The target is a bacterial protein containing a DUF2797 domain. Its binding site is a broad surface of helices, strands and loops, where aromatic and aliphatic side chains lie among many charged ones. The binder is a 93-residue helical miniprotein. All structures and binding outcomes here are computed predictions, with no measurements behind them.

Target sequence: MHTGALRKMHAALDPGTGRVRYTLQLGEAVIDLNGRLGTGLTVRATGERTCVLCGRAVTRFFGQGFCYPCSRDAPEASECIVRPELCRAHLGEGRDPAWERAHHDQEHLVYLSFTGGVKVGVTRSTQVPVRWIDQGAVQALPIARTPHRQCAGLIEVALKAVFADRTDWRAMLRHVQPPPDALPAQRPRALQAIPSALQAHALHAEAVVHLQYPVDHLPPKVRSVNLEKEPEVGGTLAAIKGQYLVWADGRVLNVRNHSGFHIELDDARPAGAPRS

Starting binder, the first lead: NEEDDEEFEEALEEALEFLREMMGASDEELEEIREEVREDYEENGSRLGIYFALIKFFGKQGDKYADDEDVEEGFNELLFDHHLLEEYNDAID

Co-folded model of the target and the binder:
Amino acid sequence: MHTGALRKMHAALDPGTGRVRYTLQLGEAVIDLNGRLGTGLTVRATGERTCVLCGRAVTRFFGQGFCYPCSRDAPEASECIVRPELCRAHLGEGRDPAWERAHHDQEHLVYLSFTGGVKVGVTRSTQVPVRWIDQGAVQALPIARTPHRQCAGLIEVALKAVFADRTDWRAMLRHVQPPPDALPAQRPRALQAIPSALQAHALHAEAVVHLQYPVDHLPPKVRSVNLEKEPEVGGTLAAIKGQYLVWADGRVLNVRNHSGFHIELDDARPAGAPRS
Amino acid sequence: NEEDDEEFEEALEEALEFLREMMGASDEELEEIREEVREDYEENGSRLGIYFALIKFFGKQGDKYADDEDVEEGFNELLFDHHLLEEYNDAID
């Protein structure tokens, strides 16, 4: 049994196999989650919570693991965080210019990914492949490389006329496997949609990245768990994808959404849990 | 699609009721938020306008609701029950 405050699962792509490996840090322990696939795993909230930014003990979170002051004041609350085309960090502007420059004035990729359907996205180059793994993408294809966030955002806005820009987490968990060339077949359409002034950023020959998740089997229907209301979830671990732990009975837990919750992790099934 | 629109409208109305009942938002404030959020949804097709409307409203309140357990519970319930954190995390890089 291990205890500690949750943070998102660490994920890496094995370059030799294309397989995703997940670990979870709880206190000083680093737990191999792939090794728990097909076996009993139980997550139990202890009732303790700490702010992920300041470490303050809280009774409830405001948002994803924040205390109220951090949620109010965090630069992550700015609308430009989700609208990269509005970013002016490369010009020294923004709500918190030093933070925004450190995060946004660096190389970005515009990409296609398959997360249950084809979508367009933007990420910092330093977040590849972790950003794709966190979305549960099974294929990803970079289509532009830009010097900063705003340029990537302008390309993304143009591509929204042709491609979705969101992942449906239920569709992602259905784990549809597209043909190997699903994203390459879309490249000409994506590149044509890039504004003429930004065509110099286009990537014409990037290889598709394939990602394979630890999946034993997937339940036909899923139900999301909120540890505030349902403090214990356990049984046979059936899959790990994106930031989700998936149990054979259909319960799913988004680990990142529970950042700051203190939990006990146990490899025993809870009493009365379904055997499947 | 129609299922997404229904989920949006449910989330919006629950968020507006939360602002009214728990945070004392005026009818004028609620109508302004409703118009803004619906315009954003029509343009972007996502529920993130709801998330930012809640955050913006909190920002205007300063510390008034700090340590208010009912407000804390209601806000977290909106985020989790309507999967607003999934939309946020999908939109950031």
């Amino acid at each position: 049994m291990h205890t500690g405050a949750l943070r998102k699962m660490h994920a890496a792509l094995d370059p030799g196999t294309g397989r995703v490996r997940y670990t979870l840090q709880l206190g000083e322990a680093v737990i191999d989650l792939n090794g728990r696939l097909g076996t009993g795993l139980t997550v139990r909230a202890t009732g303790e919570r700490t702010c992920v930014l300041c470490g303050r003990a809280v009774t409830r979170f405001f948002g994803q693991g924040f205390c109220y002051p951090c949620s109010r004041d965090a630069p992550e609350a700015s609308e430009c965080i989700v609208r990269p085309e509005l970013c002016r960090a490369h010009l020294g502007e923004g709500r918190d210019p030093a933070w925004e420059r450190a995060h946004h004035d660096q190389e970005h990729l515009v990409y296609l990914s398959f997360t249950g359907g084809v979508k367009v996205g933007v990420t910092r180059s330093t977040q590849v492949p972790v950003r794709w793994i966190d979305q549960g993408a099974v294929q990803a294809l970079p289509i532009a490389r830009t010097p900063h966030r705003q340029c990537a955002g302008l390309i993304e806005v143009a591509l929204k006329a042709v491609f979705a820009d969101r992942t449906d987490w239920r569709a992602m968990l259905r784990h549809v496997q597209p043909p190997p060339d699903a994203l390459p077949a879309q490249r000409p359409r994506a590149l044509q949609a890039i504004p003429s002034a930004l065509q110099a950023h286009a990537l014409h020959a990037e290889a598709v990245v394939h990602l394979q998740y630890p999946v034993d089997h997937l339940p036909p229907k899923v139900r999301s768990v909120n540890l505030e209301k349902e403090p214990e979830v356990g049984g046979t671990l059936a899959a790990i994808k994106g930031q989700y732990l998936v149990w054979a009975d259909g319960r799913v837990l988004n680990v990142r959404n529970h950042s700051g919750f203190h939990i006990e992790l146990d490899d025993a099934r809870p009493a009365g849990a379904p055997r499947s | 699609n129609e299922e997404d629109d229904e989920e949006f409208e449910e989330a919006l109305e629950e968020a507006l009721e939360f602002l009214r009942e728990m945070m004392g938002a005026s009818d004028e404030e609620l109508e302004e938020i409703r118009e803004e959020v619906r315009e954003d949804y029509e343009e972007n097709g996502s529920r993130l306008g709801i998330y930012f409307a809640l955050i913006k409203f909190f920002g205007k309140q300063g510390d008034k609701y700090a340590d208010d357990e009912d407000v804390e519970e209601g806000f977290n319930e909106l985020l989790f029950d309507h999967h607003l954190l999934e939309e946020y995390n999908d939109a950031i890089d």

## Trial 1: E86Q+I92V

The binder's Glu86 lies against target Trp169 and hydrogen-bonds to Tyr244 and Asn257, while its Ile92 contacts target Ile81 and Arg131. Under E86Q+I92V, predicted affinity goes down sharply. No reliable bound structure emerges. Glu86's charge may strengthen its hydrogen bonds, but the two swaps cannot be separated.

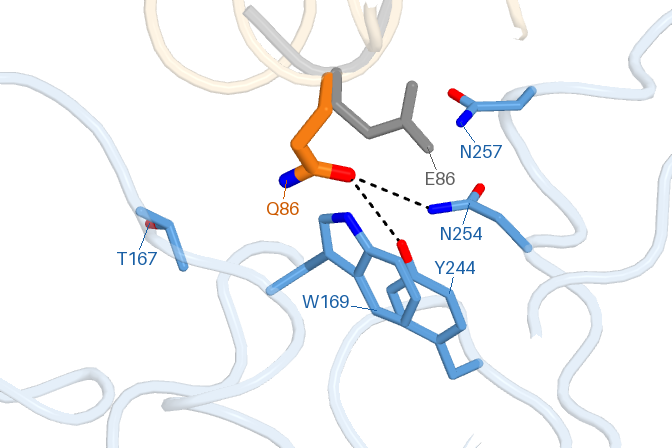
E86Q near target Trp169, Tyr244 and Asn257, with the old side chain gray, the new one orange and target residues blue. These views use one predicted model apiece and draw its polar contacts as dashes; the text counts only contacts that most of the models share.

## Trial 2: E72Q+L79F

Binder Glu72 hydrogen-bonds to target Thr59 and rests on Arg60 and Phe62; binder Leu79 meets target Gly63. E72Q+L79F is expected to leave binding essentially unchanged. Both new residues keep the same partners, suggesting that position 72 can do without its charge. The lead stays.

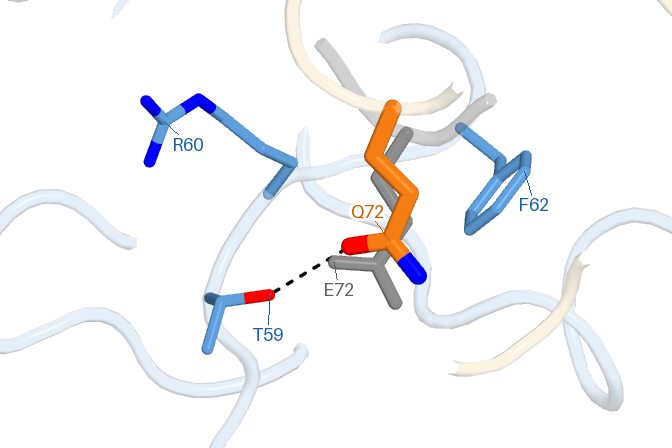
E72Q beside target Thr59, Arg60 and Phe62.

## Trial 3: N89R

Binder Asn89 hydrogen-bonds to target Gln64 and Asn257, lies against Arg256, and binds Arg131 through its backbone. The prediction for N89R is poorer binding. The binder's placement becomes uncertain. A long, positive side chain probably fits badly among these arginines.

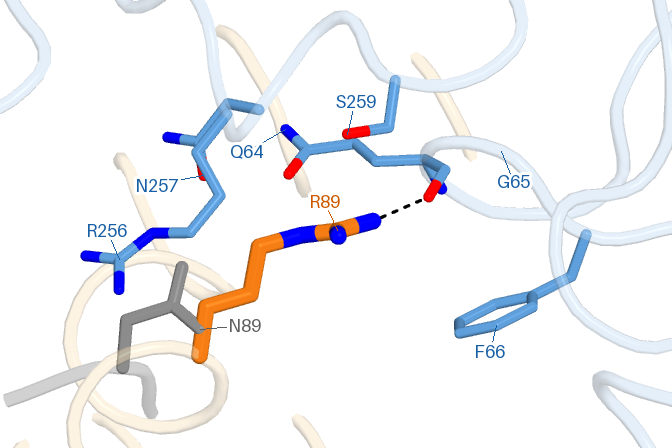
N89R near target Gln64, Arg256 and Asn257.

## Trial 4: I55K

Binder Ile55 only grazes target Ala77. After I55K, the modelled binder holds the target more tightly than the current lead does. Lys55 hydrogen-bonds to the side chain and backbone of target Ser71, apparently reaching polar partners that isoleucine cannot use. The swap is kept.

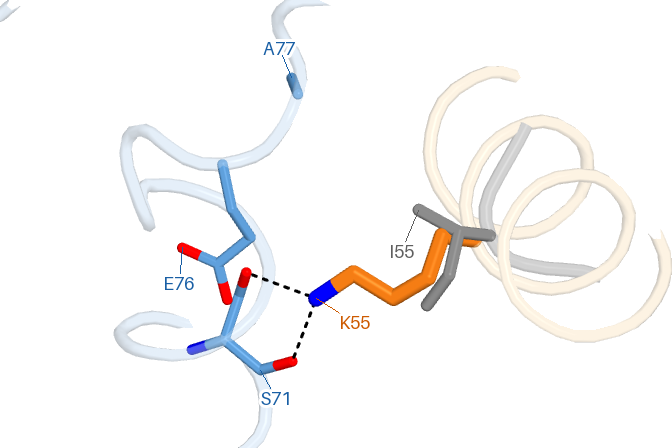
I55K near target Ser71, Glu76 and Ala77.

## Trial 5: F75A+E77D

Binder Phe75 sits against target Phe62, and binder Glu77 forms a salt bridge with target Lys229. Here F75A+E77D greatly lowers predicted binding. No dependable pose is found. Losing the aromatic ring, shortening the acid's reach, or both could be responsible.

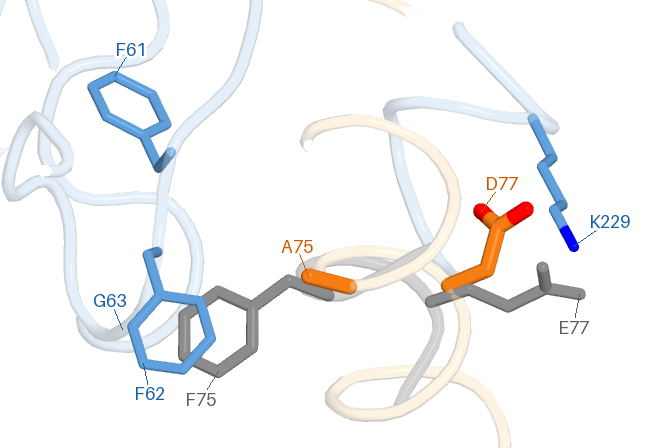
F75A+E77D with target Phe62 and Lys229.

## Trial 6: D4E+E72R+E73R+A91L

In the binder, Asp4 pairs with target Arg166, Glu72 rests on Arg60 and Phe62, Glu73 brushes Arg60, and Ala91 touches Val82. With D4E+E72R+E73R+A91L, the predicted interaction is undermined. Glu4 has no lasting partner, and Arg73 brings positive charge close to target Arg60. These costs may outweigh Arg72's hydrogen bonds to target Thr59 and Arg60, and Leu91's added contact with Ile81.

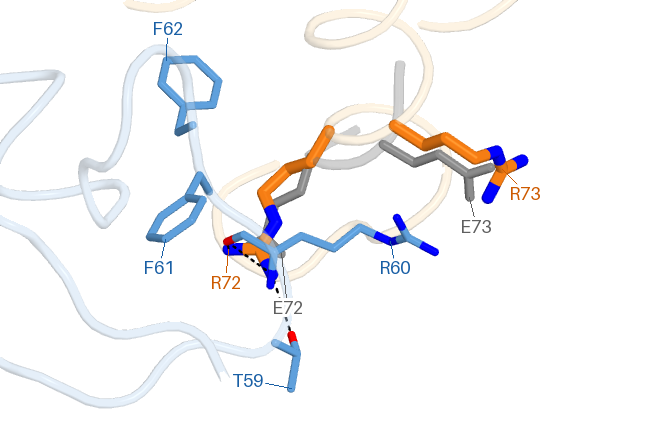
E72R+E73R beside target Thr59, Arg60 and Phe62.

## Trial 7: F52E

Binder Phe52 leans on target Val82. Under F52E, computed affinity goes up. Glu52 retains that contact and adds a salt bridge to target Arg83, the likely source of the gain. Elsewhere, binder Asp90 pairs with target Arg131. F52E joins the current lead.

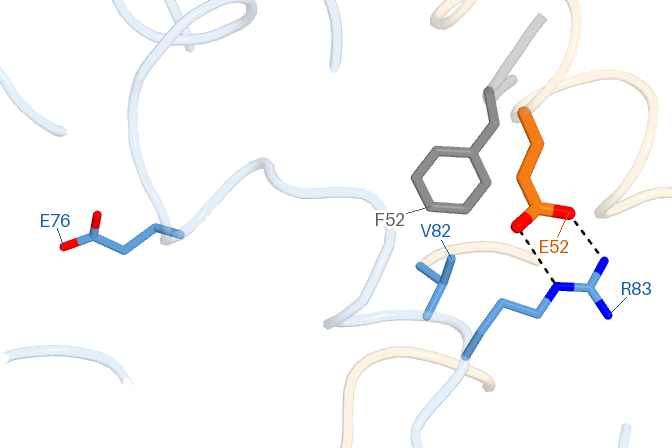
F52E next to target Val82 and Arg83.

## Trial 8: N89L

Binder Asn89 still hydrogen-bonds to target Gln64 and Asn257. N89L is expected to weaken binding severely. The model yields no trustworthy pose. Leucine is close to asparagine in size but has no polar side-chain groups; taken with N89R, this suggests that the position needs both compactness and hydrogen bonding.

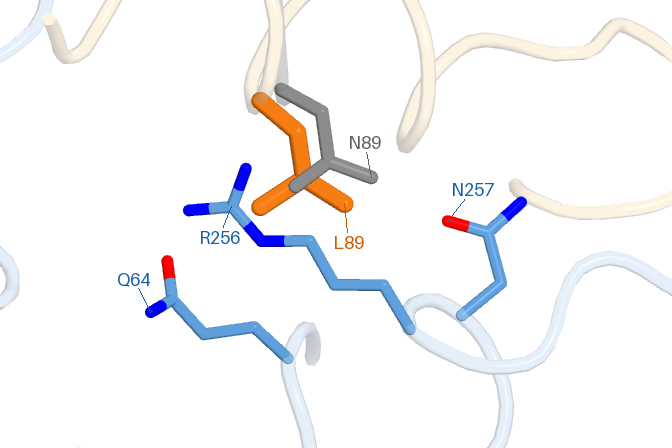
N89L among target Gln64, Arg256 and Asn257.

## Trial 9: G45Q+N76W

The backbone of binder Gly45 hydrogen-bonds to target Arg166, and binder Asn76 bonds to the backbone of target Phe61. The computed result of G45Q+N76W is poorer binding. Gln45 hardly reaches Arg166, while Trp76 lies against target Arg60 and Phe261. The added packing seemingly fails to repay the lost hydrogen bonds.

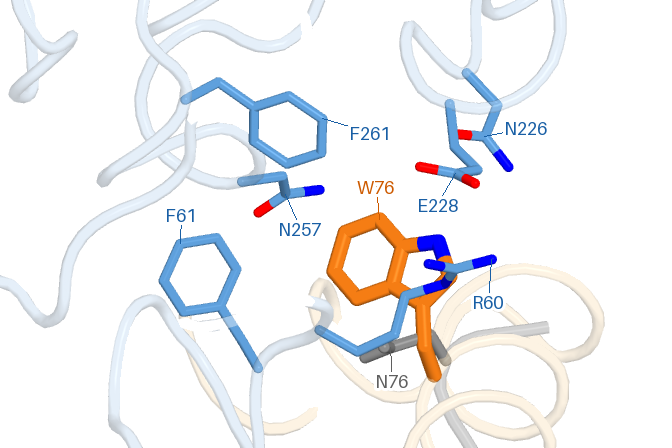
N76W near target Arg60, Phe61 and Phe261.

## Trial 10: N44T+G59L

Binder Asn44 hydrogen-bonds to target Lys160, whereas binder Gly59 has no regular partner. After N44T+G59L, the binder is predicted to grip more tightly than the current lead does. Thr44 gives up the hydrogen bond, but Leu59 nestles against target Phe62, Tyr68 and Arg72. Covering this aromatic patch plausibly helps, although neither swap is tested alone. Both are carried forward.

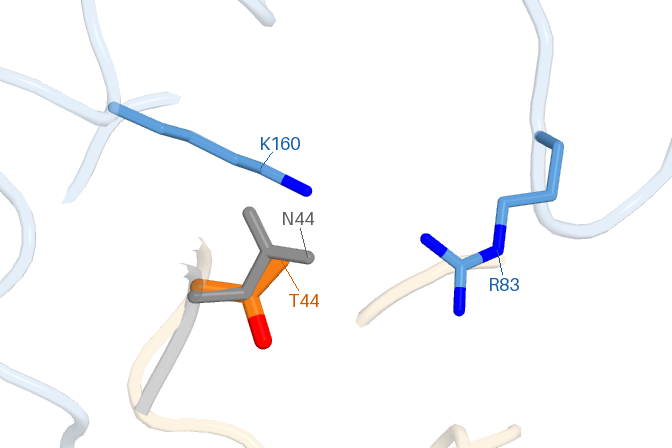
N44T with target Arg83 and Lys160.

## Trial 11: A66V+I92A

Binder Ala66 touches target Tyr68; binder Ile92 contacts target Ile81 and, through its backbone, Arg131. Here A66V+I92A raises predicted binding. Val66 stays on Tyr68, and Ala92 only skims target Ile81 and Val82. These contacts do not explain the gain. Both swaps enter the current lead.

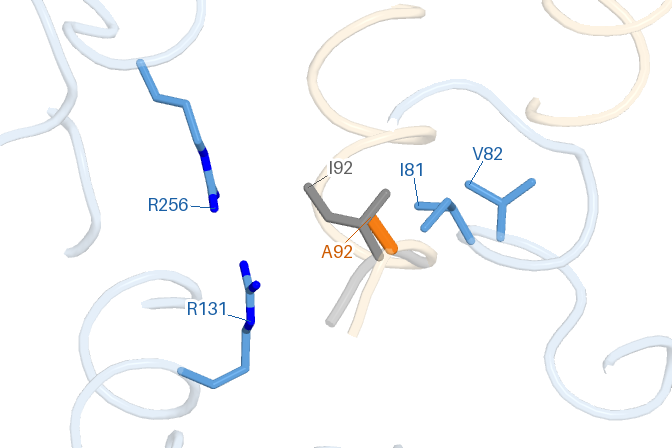
I92A near target Ile81, Val82 and Arg131.

## Trial 12: E52K+F58L

Binder Glu52 pairs with target Arg83, though it also lies near Glu79, and binder Phe58 rests on target Phe62 and Tyr68. With E52K+F58L, the modelled interaction is badly undermined. Lys52 faces Arg83 with a like charge, binder Asp40 loses its own bridge to that arginine, and Leu58 scarcely reaches Tyr68. Charge reversal is a reasonable suspect, but the lost packing may contribute.

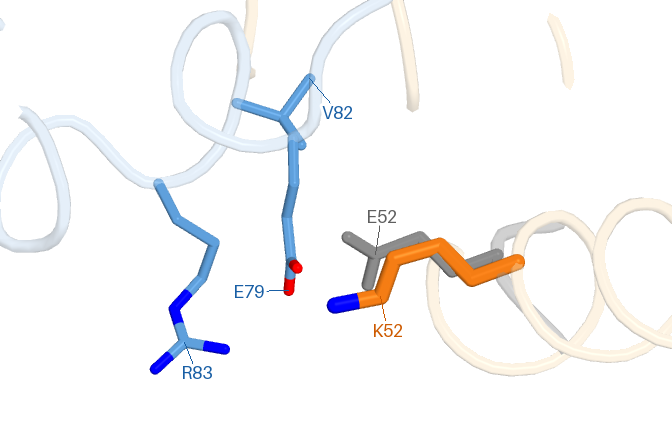
E52K near target Glu79, Val82 and Arg83.

## Trial 13: L79Y+A91E

Binder Leu79 lightly touches target Gly63, and binder Ala91 sits on target Val82. Under L79Y+A91E, predicted affinity goes down steeply, and no convincing pose remains. Phenylalanine at 79 was tolerated in trial 2, so suspicion falls on placing a charge against Val82, though tyrosine's hydroxyl could also interfere.

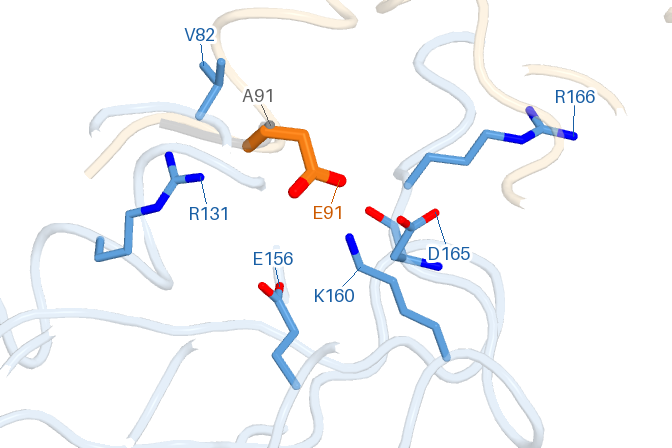
A91E near target Val82, Arg131 and Asp165.

## Trial 14: V66A

Binder Val66 contacts target Tyr68. V66A is expected to leave binding about the same. Alanine still reaches Tyr68, so valine's extra bulk seems unimportant, which points to I92A as the useful swap in trial 11. The current lead keeps Val66.

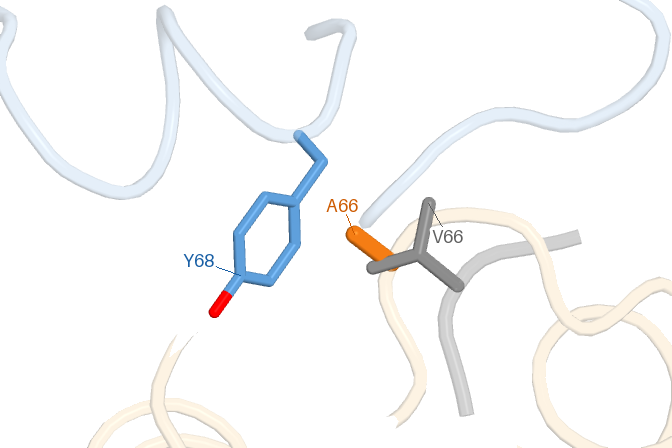
V66A against target Tyr68.

## Trial 15: E52F+V66A+E72M+A92I

In the binder, Glu52 pairs with target Arg83, Val66 touches Tyr68, Glu72 rests on Arg60, and Ala92 skims Ile81 and Val82. The prediction for E52F+V66A+E72M+A92I is much poorer binding. Phe52 lies on target Glu79 and Val82, Ala66 stays on Tyr68, Met72 adds Phe62, and Ile92 regains Ile81. Despite this packing, Arg83 loses its bridges to binder positions 40 and 52. Undoing the earlier changes at 52 and 92 probably accounts for the drop, though Met72 is never tested alone.

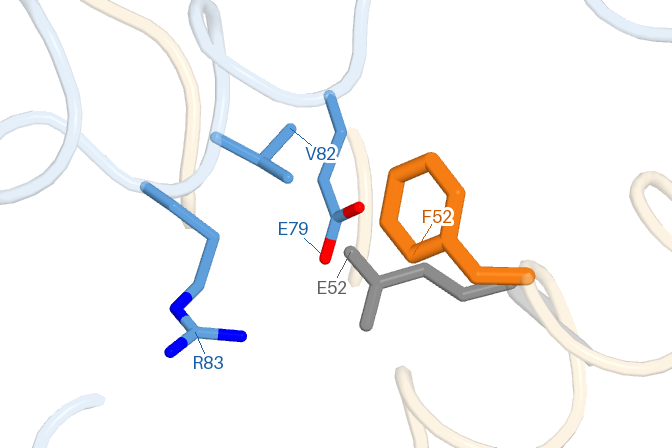
E52F near target Glu79, Val82 and Arg83.

## Trial 16: S46G

Binder Ser46, in a loop, lies against target Arg166. After S46G, the modelled binder holds on far more loosely than the current lead does. Gly46 makes no lasting contact. Binder Asp40 and Glu52 lose target Arg83, and Phe58 leaves target Tyr68, while other polar pairs form. A more flexible loop may let the neighboring helices shift.

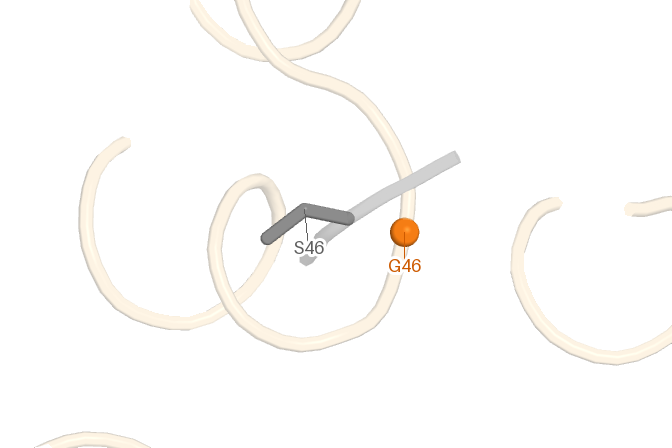
S46G with the old binder laid onto the new pose, and no target residue close enough to draw.

## Trial 17: R38E+F58A+V66A+E72L

Binder Arg38 has no steady partner, Phe58 rests on target Phe62 and Tyr68, Val66 touches Tyr68, and Glu72 contacts Arg60. Here R38E+F58A+V66A+E72L raises predicted binding. Glu38 remains unengaged, and Ala66 keeps Tyr68. Ala58 still touches Phe62 and hydrogen-bonds to Tyr68 through its backbone, while Leu72 covers both Arg60 and Phe62. The combination may fit the aromatic patch better, but no single swap can be credited. All four are kept.

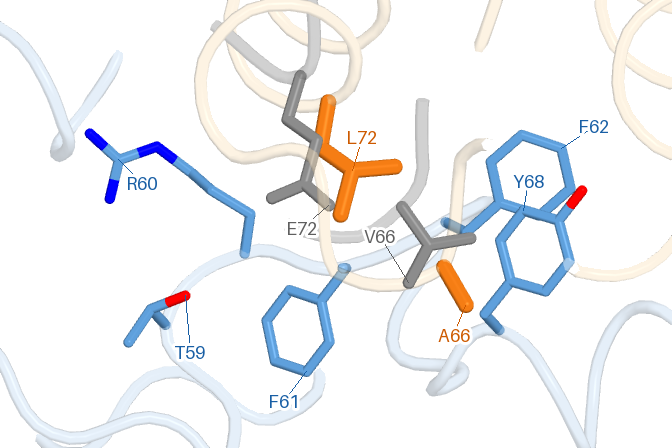
E72L+V66A near target Arg60, Phe62 and Tyr68.

## The final design

Trial 17 gives the best design overall, with a confidently modelled interface and predicted binding far better than the start. It carries R38E+N44T+F52E+I55K+F58A+G59L+E72L+I92A.

Final binder: NEEDDEEFEEALEEALEFLREMMGASDEELEEIREEVEEDYEETGSRLGIYEALKKFALKQGDKYADDEDVLEGFNELLFDHHLLEEYNDAAD

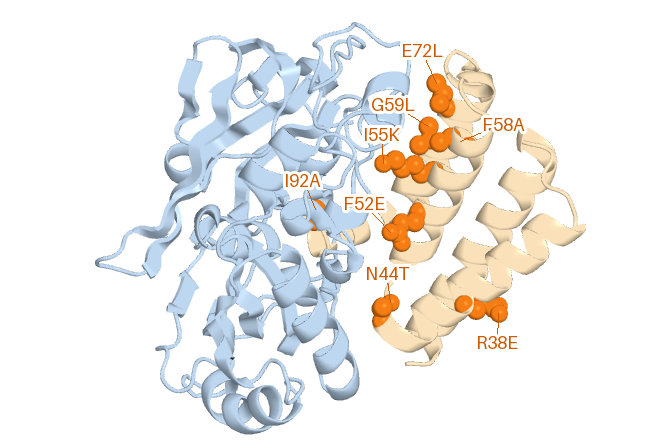
The final complex, with the target pale blue, the binder pale orange and side chains that differ from the start as orange spheres.

## What the target wants

The predictions favor a polar anchor in the binder's last helix. Glu86 engages target Trp169, Tyr244 and Asn257, while a compact Asn89 hydrogen-bonds to Gln64, Arg256 and Asn257. Binder Asp90, never varied, ties into target Lys119, Gln135 and Thr167. Just beyond, alanine appears to suit binder position 92.

They also favor nonpolar cover for target Phe62 and Tyr68, supplied by binder Ala58, Leu59, Ala66, Leu72 and Phe75. Around this patch, binder Lys55 offers a long hydrogen-bond donor and Asn76 bonds to the target backbone. Acids at binder positions 40, 52 and 77 meet target Arg83 and Lys229.

The clearest changes to avoid, by these predictions, are arginine or leucine at binder position 89 and glycine at 46. Combined swaps also caution against positive charge facing target Arg60 or Arg83, an acid at binder position 91, and trimming the binder's Phe75 and Glu77 together.